# An Antibody Fv on a MafI Family Immunity Protein: A Study in Recognition

## The target and its site

The target was a MafI family immunity protein, and the chain shown may be only one domain of it. Immunity proteins as a class protect bacteria from toxins. The binder was an antibody Fv, a paired VH and VL. Its structures and its effects on binding were all calculated; none was measured in a laboratory. Residues are numbered sequentially along each chain shown, not by an antibody scheme.

Target sequence: MTRQDILTKIINNEKFSDSEYMVLADGFEDAFIGVTIKKPKRVIYDYWKCLDCIIKKEKIDFDDAIDFLEEFVEEDFGENTPIYIKKI

Starting design, VH then VL: VH: EVQLVESGGALVQPGRSLRLSCAASGFRLRFYDMHWVRQAPGKGLEWVSGIRGPRGDTGYADSVKGRFTISRDNAKNSLYLQVNSLRAEDTALYYCVKVSGKYSRLNIPEYKKRYWGQGTLVTVSS VL: DIVMTQFPLSLPVTPGEPASISCRSSQSLLDSDGYTYLDWYLQKPGQSPQLLIYLVSYRASGVPDRFSGSGSGTDFTLKISRVEAEDVGVYYCMQSLTPWTFGQGTRLEIK

The two are predicted to dock like this:
Amino acid sequence: MTRQDILTKIINNEKFSDSEYMVLADGFEDAFIGVTIKKPKRVIYDYWKCLDCIIKKEKIDFDDAIDFLEEFVEEDFGENTPIYIKKI
Amino acid sequence: EVQLVESGGALVQPGRSLRLSCAASGFRLRFYDMHWVRQAPGKGLEWVSGIRGPRGDTGYADSVKGRFTISRDNAKNSLYLQVNSLRAEDTALYYCVKVSGKYSRLNIPEYKKRYWGQGTLVTVSS
Amino acid sequence: DIVMTQFPLSLPVTPGEPASISCRSSQSLLDSDGYTYLDWYLQKPGQSPQLLIYLVSYRASGVPDRFSGSGSGTDFTLKISRVEAEDVGVYYCMQSLTPWTFGQGTRLEIK
């Protein structure tokens, strides 16, 4: 999945006024799940797939990938900051 | 807050060596692309070396290959540039640069922002 | 290495007048992601370089809208619609598609 694919999905499914504030995490395109229903609109990523993206791209071990993903999880990019979920 | 403080620049004779340091705060250095860029007095900017975070792959400009070594100490949260066999043309202000960008707006790509230190001066003179 | 060439190297300007700086790359800066990796920096006297424009035409945070960037492929332009006194300094184009290379710089001065 590419950034353009995600952009197309969001534009086709969200009001323009909501989409202009949405935030994407760079490099996690294959982990994209969707968008929250309630405002502020937040992109939702699969936590485990984000780790896979990191391991493949950065070629680091699992524990280092967890630490790297923490840099994304902990960053506050405002109210539209993405959500990371563990599928149970 | 991101801060980068360079040190280790000095006046030295040709053929000597120095170790330049960049102390980082406000982020974990090992996860970000870090670069050294230099500027000779009254001249333009020249990329010197980079280290990719977190993989740690390194790169060098042709003018410094084999003489300069970039490294980092994750425990001290610091970036280094070992500058060996110094020449007059290596005289410059050396900047440490962080590349940052994890998130971007949907319609306006967040460019990976560059954070620059204030530089440390290396003067190579006989 | 991608060679970046700037024109002019010196640009004296009367305050309130427009200014234009050209940058040419030795090869296309368009990546497979659809973005063109061309940035503009301003280095004011005694300061570190600061980003003005990224990816050809996007203004960095806090940069006034009198600054604009354009171009494609190998030819790029930075425009200042009305030069102000605080705009003095050296302007650099830079490519980030490969290991970074900078243009020679354009010194903008008030006449």

The site combined a strand, target residues Met22 to Asp26, with helices rich in acidic side chains, among them Glu58, Asp64, Asp67, Glu71 and Glu75. Between them lay a largely nonpolar pocket lined by Val23, Ala25, Phe72, Phe77 and Pro82, with Tyr84 at its edge.

The principal contacts of the starting design came from VH. In CDR-H3, the backbones of Lys102, Ser104 and Leu106 paired with those of the target's Asp26, Leu24 and Met22. Tyr103 filled the nonpolar pocket, while arginines in CDR-H1 and CDR-H2 faced the acidic helices.

## The CDR-H3 tip along the target strand

The first candidate carried three CDR-H3 replacements in VH. The combined S104G, N107D and K112S change was predicted to hurt binding badly, and the starting design remained the running best. Ser104 had hydrogen-bonded to the target's Arg3 and Asp26; Gly104 kept only the backbone pairing with Leu24. Asn107 had lain at the margin of the target and Asp107 lost even that, while residue 112 had no steady contact in either form. The missing serine side chain may have contributed, though Lys102 also lost its salt bridge with the target's Glu75.

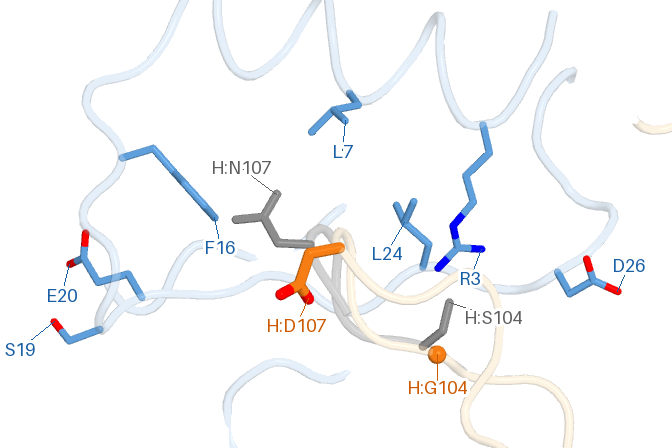
Close-up of VH S104G and N107D, with the old side chains gray, the new ones orange and target residues including Arg3, Leu24 and Asp26 blue. Only one of the repeated predictions is pictured each time, with dashes for its possible hydrogen bonds; the text goes by what most predictions agree on, which may be fewer bonds.

The next candidate changed one residue in each heavy-chain CDR. Now, when it came to R28H, R55Y and L106Y in VH, predicted binding to the target got far worse, so the running best was unchanged. Arg28 had formed a salt bridge with the target's Glu71, Arg55 had lain against Glu58 and Lys59, and Leu106 had filled a space between Leu7, Ile10, Ser19, Met22 and Leu24. The model placed the new complex without confidence, so its contacts cannot be read. Tyrosine, larger and more polar than leucine, was perhaps a poor match for the space at 106.

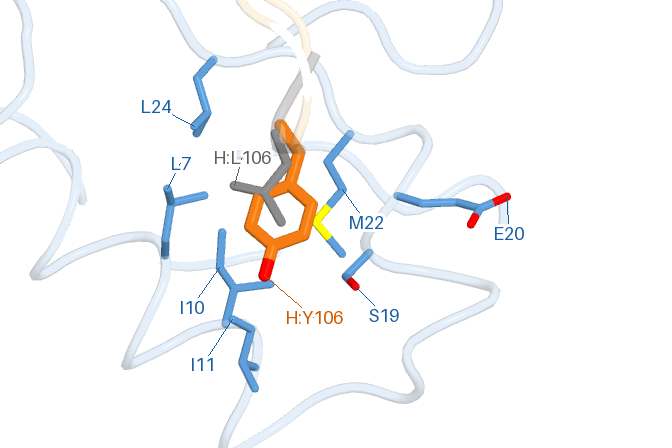
Close-up of VH L106Y with target residues including Leu7, Ile10, Met22 and Leu24.

Carrying Y32R in CDR-H1 with K102M and S104K in CDR-H3, the VH was expected to bind far worse than the running best, and the candidate was set aside. Arg32 exchanged tyrosine's hydrogen bond to the target's Glu71 for a salt bridge. Met102 kept its backbone bond to Asp26 but lost lysine's contacts with Glu71 and Glu75. Lys104 kept the pairing with Leu24 and touched Asp26, but no longer hydrogen-bonded to Arg3. That last loss may have mattered, although the three replacements were not separated.

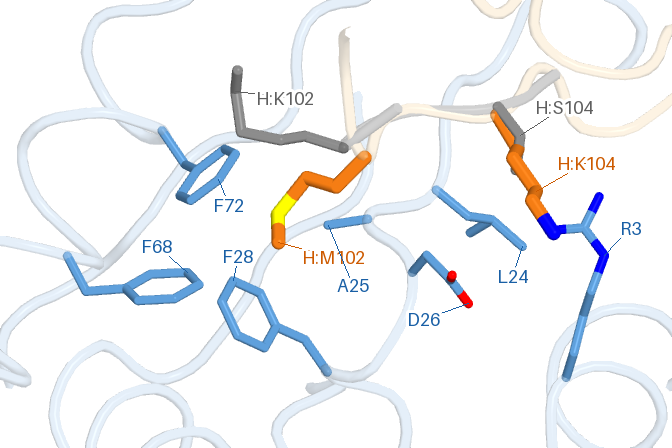
Close-up of VH K102M and S104K with target residues including Arg3, Leu24, Asp26 and Phe72.

One CDR-H1 residue and two at the CDR-H3 tip changed next. The R30K, S104E and R105S change in VH was predicted to hurt binding severely, leaving the running best in place. Arg30 had formed salt bridges with the target's Asp64 and Asp67. The side chain of Arg105 had hydrogen-bonded to the backbone of Tyr21, and its own backbone to Arg3. No reliable arrangement emerged for the new side chains. Serine is much shorter than arginine and probably could not reach Tyr21 in the same way.

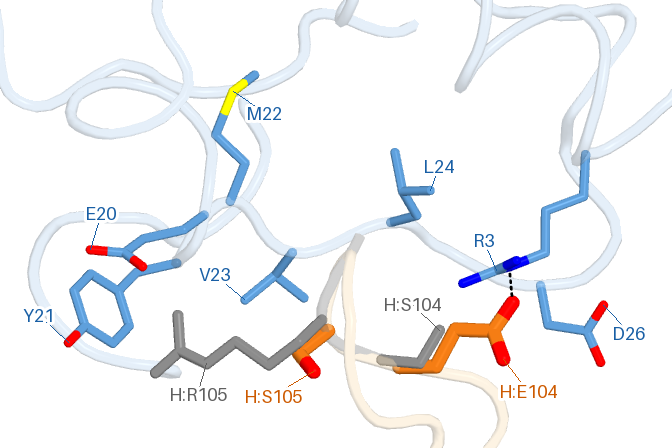
Close-up of VH S104E and R105S with target residues including Arg3, Tyr21, Leu24 and Asp26.

## The CDR-H3 stem and the CDR-H2 tip

Now, when it came to I108E and E110R, both in CDR-H3 of VH, predicted binding to the target got better, and this candidate became the running best. Ile108 had made no steady contact; the backbone of Glu108 now hydrogen-bonded to the target's Arg3. Glu110 had only skimmed Phe77, whereas Arg110 lay against Asp26 and formed a salt bridge with it. Opposite charges at 110 offer a plausible reason, but the pair was tested together. The gain came despite the loss of Ser104's hydrogen bond to Asp26 and of the salt bridge between VH Arg52 and the target's Glu58.

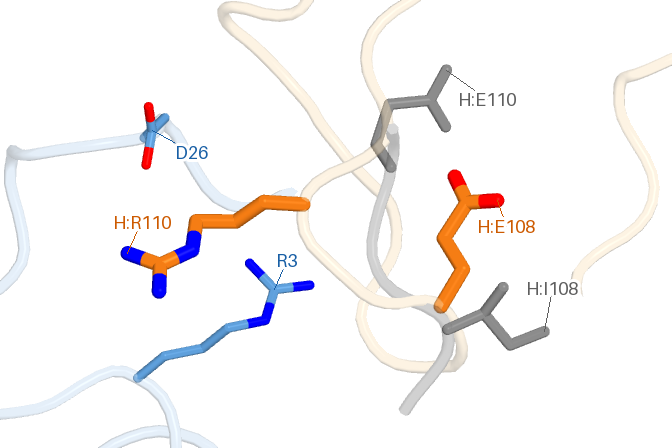
Close-up of VH E110R and I108E, the old binder laid onto the new pose, with the target's Arg3 and Asp26.

Carrying P54F in CDR-H2 with K102H and Y111Q in CDR-H3, the VH was predicted to bind better than the running best, and it took that place. Pro54 had rested against the target's Glu58 and Ile60; Phe54 kept both and added Phe68. His102 retained the backbone bond to Asp26 and the contacts with Glu71 and Phe72, and also reached Phe68 and Glu75. Gln111 came only to the fringe of Phe77, where Tyr111 had made no steady contact. The added aromatic contact with Phe68 may have helped, but no single replacement can be credited.

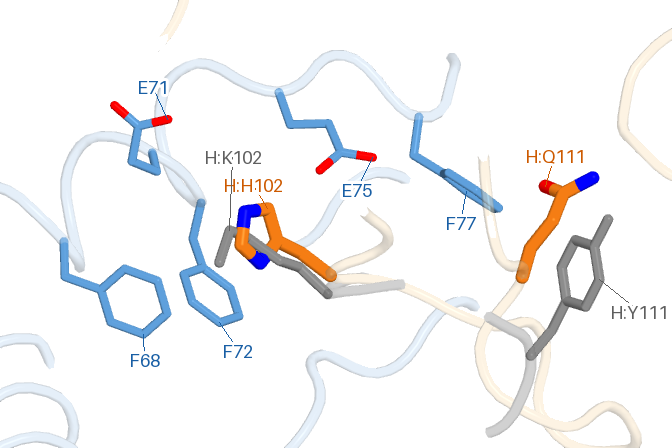
Close-up of VH K102H and Y111Q with the target's Phe68, Glu71, Phe72, Glu75 and Phe77.

The following candidate altered CDR-H2 once and CDR-H3 twice. The R55Q, N107D and K113R change in VH was predicted to be neutral for binding, and the running best was kept. Residue 55 went from no steady contact to a glancing one with the target's Glu58, and residue 107 had none before or after. Arg113 preserved lysine's salt bridge with Glu75 and added contact with Phe77. Keeping the positive charge at 113 probably left the main interaction there intact.

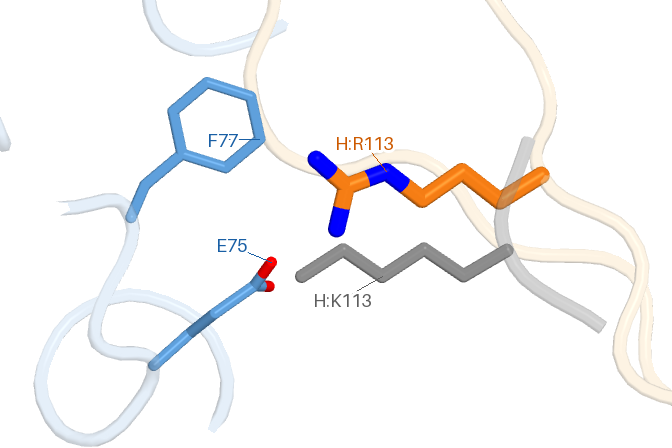
Close-up of VH K113R with the target's Glu75 and Phe77.

## Tyr103, CDR-H1 and the acidic helices

Now, when it came to R30H in CDR-H1 with Y103K and S104V in CDR-H3, all in VH, predicted binding to the target got far worse, and the running best stood. Tyr103 had filled the pocket formed by the target's Val23, Ala25, Phe72, Phe77 and Pro82, while its side chain hydrogen-bonded to Tyr84 and to the backbone of Phe72. The altered complex had no dependable model. A charged lysine was probably ill suited to so nonpolar a pocket, though the other replacements may also have contributed.

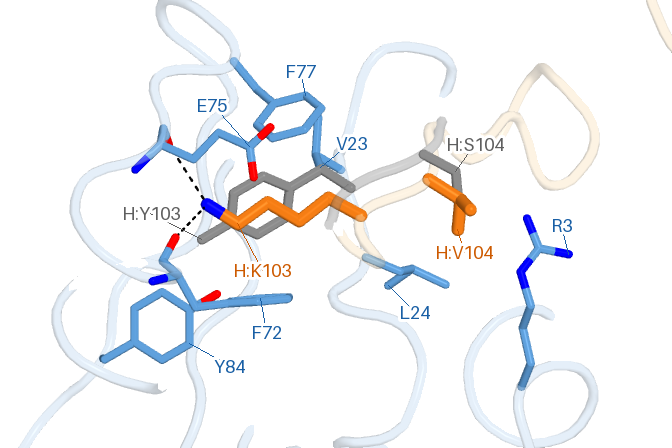
Close-up of VH Y103K and S104V with target residues including Arg3, Phe72, Phe77 and Tyr84.

Carrying R28H and R30H in CDR-H1 with H102Y in CDR-H3, the VH was expected to bind far worse than the running best, which was retained. Arg28 had formed salt bridges with the target's Asp67, Glu70 and Glu71; His28 kept contact only with Glu71. His30 lost the salt bridges with Asp64 and Asp67. Tyr102 kept its backbone bond to Asp26 but left Phe68, Glu71, Phe72 and Glu75. The weaker charge pairing at 28 may be part of the reason.

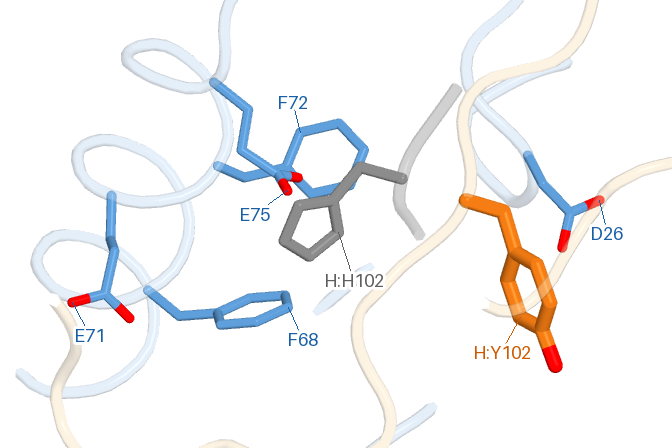
Close-up of VH H102Y with the target's Asp26, Phe68, Glu71, Phe72 and Glu75.

The next candidate changed CDR-H2 and the CDR-H3 tip. The F54M, Y103R and S104Y change in VH was predicted to hurt binding greatly, and was not carried forward. Met54 touched the same target residues as Phe54, and Tyr104 kept the bonds to Arg3 and Leu24. Arg103 kept a hydrogen bond to the backbone of Phe72 and gained a salt bridge with Glu75, but lost the bond to Tyr84 and contact with Ala25, Thr81 and Pro82. Replacing an aromatic ring with a charged chain in this pocket is a likely contributor.

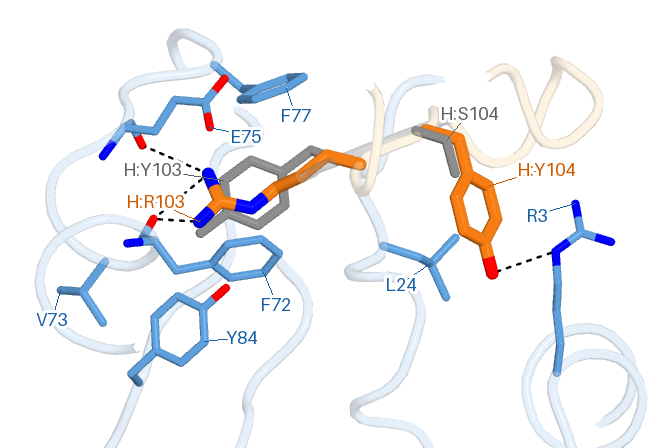
Close-up of VH Y103R and S104Y with target residues including Arg3, Phe72, Glu75 and Tyr84.

Now, when it came to R30N in CDR-H1 with Y103M and R110K in CDR-H3 of VH, predicted binding to the target got far worse, and the running best did not change. Met103 still touched most of the pocket but made neither of tyrosine's hydrogen bonds, to Tyr84 and to the backbone of Phe72. Lys110 kept the salt bridge with the target's Asp26, while Asn30 had no steady contact. Methionine has no hydroxyl to replace tyrosine's, which may explain part of the loss.

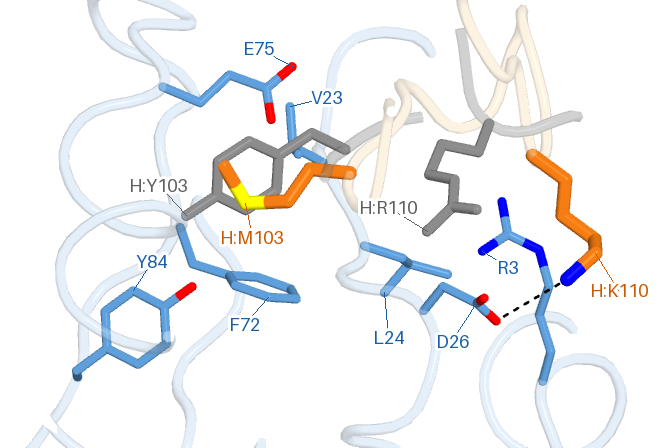
Close-up of VH Y103M and R110K with target residues including Asp26, Phe72, Glu75 and Tyr84.

Carrying R30I in CDR-H1, R55Q in CDR-H2 and K112E in CDR-H3, the VH was predicted to bind better than the running best and replaced it. Ile30 gave up both of arginine's salt bridges, with the target's Asp64 and Asp67, and residues 55 and 112 made no steady contact before or after. Nearby, Arg28 exchanged its salt bridges with Glu70 and Glu71 for one with Asp64, kept the one with Asp67, and Phe31 moved against Asp64. Arg28 may have taken over some of the lost charge pairing, but the contacts do not fully explain the gain.

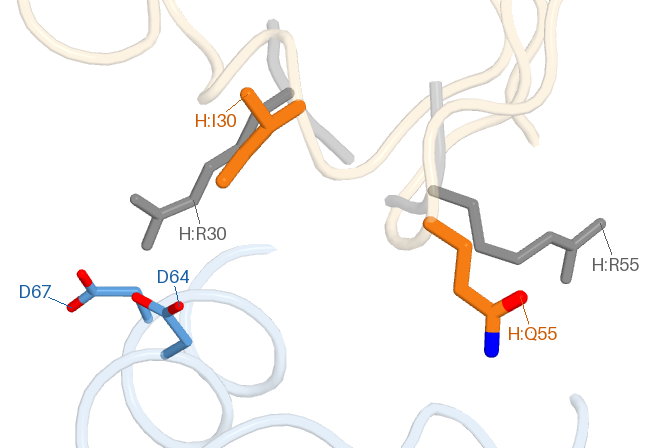
Close-up of VH R30I and R55Q with the target's Asp64 and Asp67.

## The Tyr103 pocket and its neighbours

Two CDR-H1 residues and one in CDR-H3 were altered next. The R28Y, Y32S and Y103F change in VH was predicted to hurt binding strongly, so the running best held. Arg28 had paired with the target's Asp64 and Asp67, and Tyr32 had lain against Phe68 and Glu71 with a hydrogen bond to the latter. No trustworthy pose was obtained. Phe103 keeps the ring but lacks the hydroxyl that had served Tyr84 and the backbone of Phe72; that may have contributed, though the CDR-H1 changes cannot be excluded.

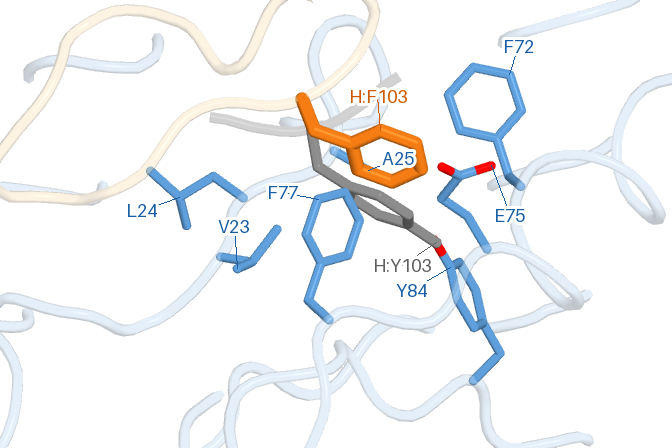
Close-up of VH Y103F with target residues including Val23, Phe72, Phe77 and Tyr84.

Now, when it came to F27Y in CDR-H1 with Y103W and L106I in CDR-H3 of VH, predicted binding to the target got far worse, and the candidate was dropped. Phe27 had been only marginally in contact with the target's Glu71, whereas Tyr103 and Leu106 were both buried against the target. The new contacts could not be assigned with confidence. Tryptophan is larger than tyrosine and may have overfilled the pocket, but L106I is not ruled out.

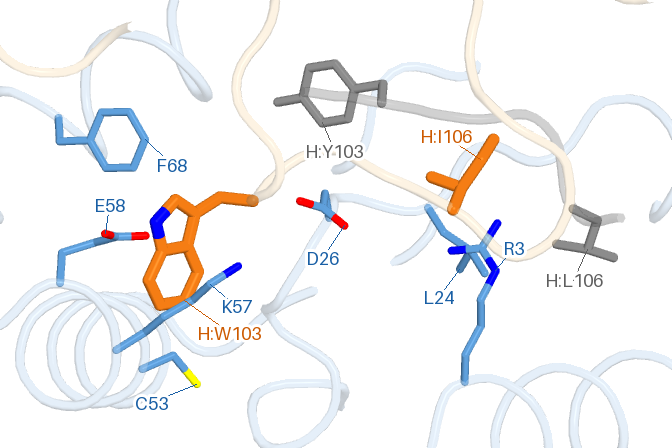
Close-up of VH Y103W and L106I, the variant laid onto the earlier design's pose, with target residues including Arg3, Leu24, Asp26 and Phe68.

Carrying R28H in CDR-H1 with R105L and Q111E in CDR-H3, the VH was expected to bind far worse than the running best, which stayed in place. His28 kept contact with the target's Glu71 but lost the salt bridges with Asp64 and Asp67. Leu105 merely grazed Val23, without arginine's bonds to Arg3 and the backbone of Tyr21, and Glu111 left Phe77. Leucine cannot supply the side-chain hydrogen bond that Arg105 had made, a probable contributor among several.

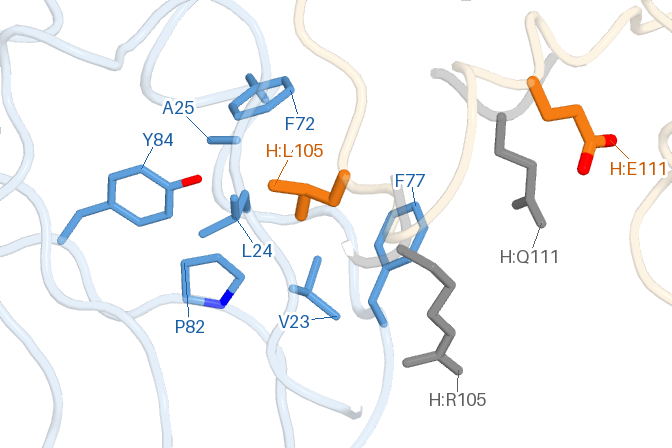
Close-up of VH R105L and Q111E, the old binder laid onto the new pose, with target residues including Val23, Phe72 and Phe77.

The next candidate changed two adjacent CDR-H3 residues. The Y103E and S104H change in VH was predicted to hurt binding heavily, and the running best was retained. Tyr103 had occupied the pocket beside the target's Phe72, Glu75 and Phe77, and Ser104 had hydrogen-bonded to Arg3. The model did not settle on a credible placement. Glutamate would bring a negative charge close to Glu75, an unfavorable pairing that may account for some of the loss.

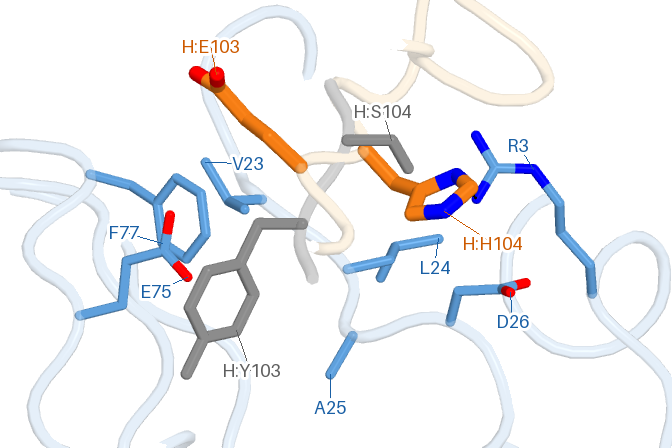
Close-up of VH Y103E and S104H with target residues including Arg3, Leu24, Glu75 and Phe77.

Now, when it came to H102I, Y103V and R110Y, all in CDR-H3 of VH, predicted binding to the target got far worse, and the running best remained. His102 had rested against the target's Phe68, Phe72 and Glu75, and Arg110 had formed a salt bridge with Asp26. The resulting pose was too uncertain to interpret. Valine is much smaller than tyrosine and probably left the pocket underfilled, although three contact residues changed at once.

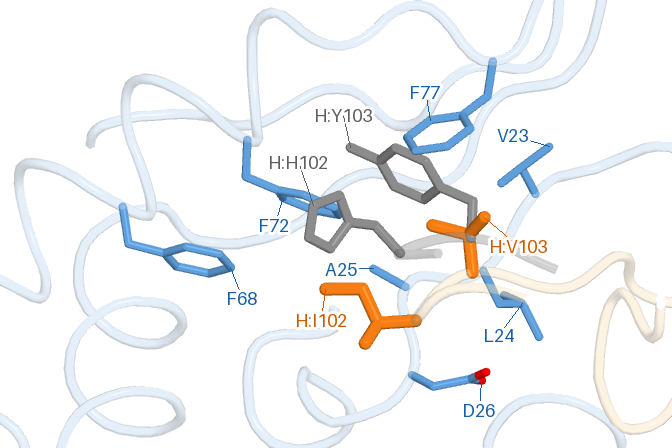
Close-up of VH Y103V and H102I with target residues including Asp26, Phe68, Phe72 and Phe77.

Carrying F31L in CDR-H1 with Y103I and L106I in CDR-H3, the VH was predicted to bind far worse than the running best and was not adopted. Phe31 had lain against the target's Asp64, Asp67 and Phe68, and Leu106 among Leu7, Ile10, Ser19, Met22 and Leu24. Again the modelled complex was not confident. Isoleucine at 103 offers neither an aromatic ring nor a hydroxyl, a likely part of the loss, but its companions cannot be cleared.

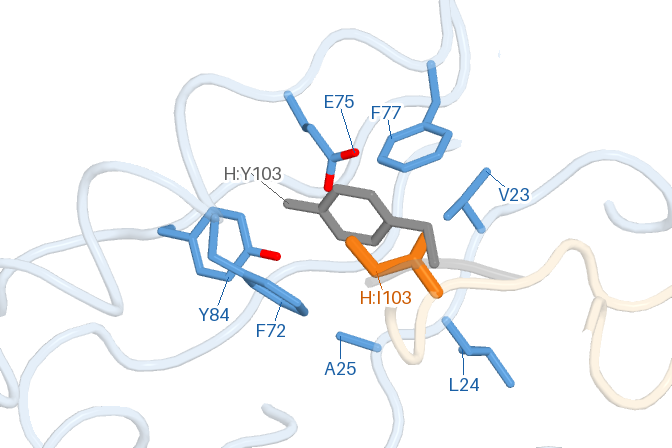
Close-up of VH Y103I with target residues including Val23, Phe72, Phe77 and Tyr84.

## The assembled interface

The overall best was the candidate that introduced R30I, R55Q and K112E. It also carried P54F, K102H, I108E, E110R and Y111Q, all in VH. It was predicted to bind far better than the starting design, with a confidently modelled interface.

Final design, VH then VL: VH: EVQLVESGGALVQPGRSLRLSCAASGFRLIFYDMHWVRQAPGKGLEWVSGIRGFQGDTGYADSVKGRFTISRDNAKNSLYLQVNSLRAEDTALYYCVKVSGHYSRLNEPRQEKRYWGQGTLVTVSS VL: DIVMTQFPLSLPVTPGEPASISCRSSQSLLDSDGYTYLDWYLQKPGQSPQLLIYLVSYRASGVPDRFSGSGSGTDFTLKISRVEAEDVGVYYCMQSLTPWTFGQGTRLEIK

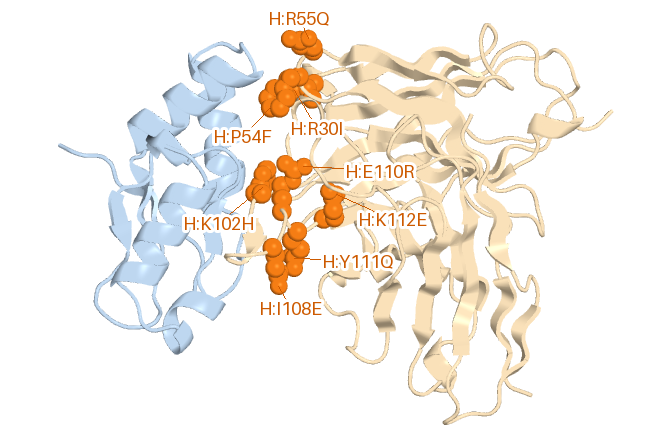
The whole final complex, with the target pale blue, the binder pale orange and the side chains that differ from the start shown as orange spheres.

## What this target wants from a binder

The predictions favor a CDR-H3 that pairs, backbone to backbone, with the target's strand from Met22 to Asp26. At its center they favor Tyr103, which combines an aromatic ring for the nonpolar pocket with a hydroxyl for hydrogen bonding. Charged, aliphatic and other aromatic replacements there all came with large predicted losses, though never alone.

Beside it, the predictions favor a small, polar Ser104 near the target's Arg3, Arg105 reaching the backbone of Tyr21, and Leu106 in its nonpolar niche. Every replacement tried at these positions fared far worse, but always in company. At 102, histidine was part of a gain, while methionine, tyrosine and isoleucine appeared in losing combinations.

Toward the acidic helices, positive charge looks useful at 28 and 113, and at 110 it suits the target's Asp26. It is not needed everywhere: isoleucine at 30 belonged to an improved design. Aromatic residues at 31 and 54 suit the surface around Phe68, although neither was tested alone. Positions 55, 107 and 112 made little contact and seem more tolerant.

The predictions advise against placing charge in the Tyr103 pocket, shortening Arg105, or giving up Arg28's salt bridges. Because replacements were always combined, these are preferences to test one at a time, not settled rules.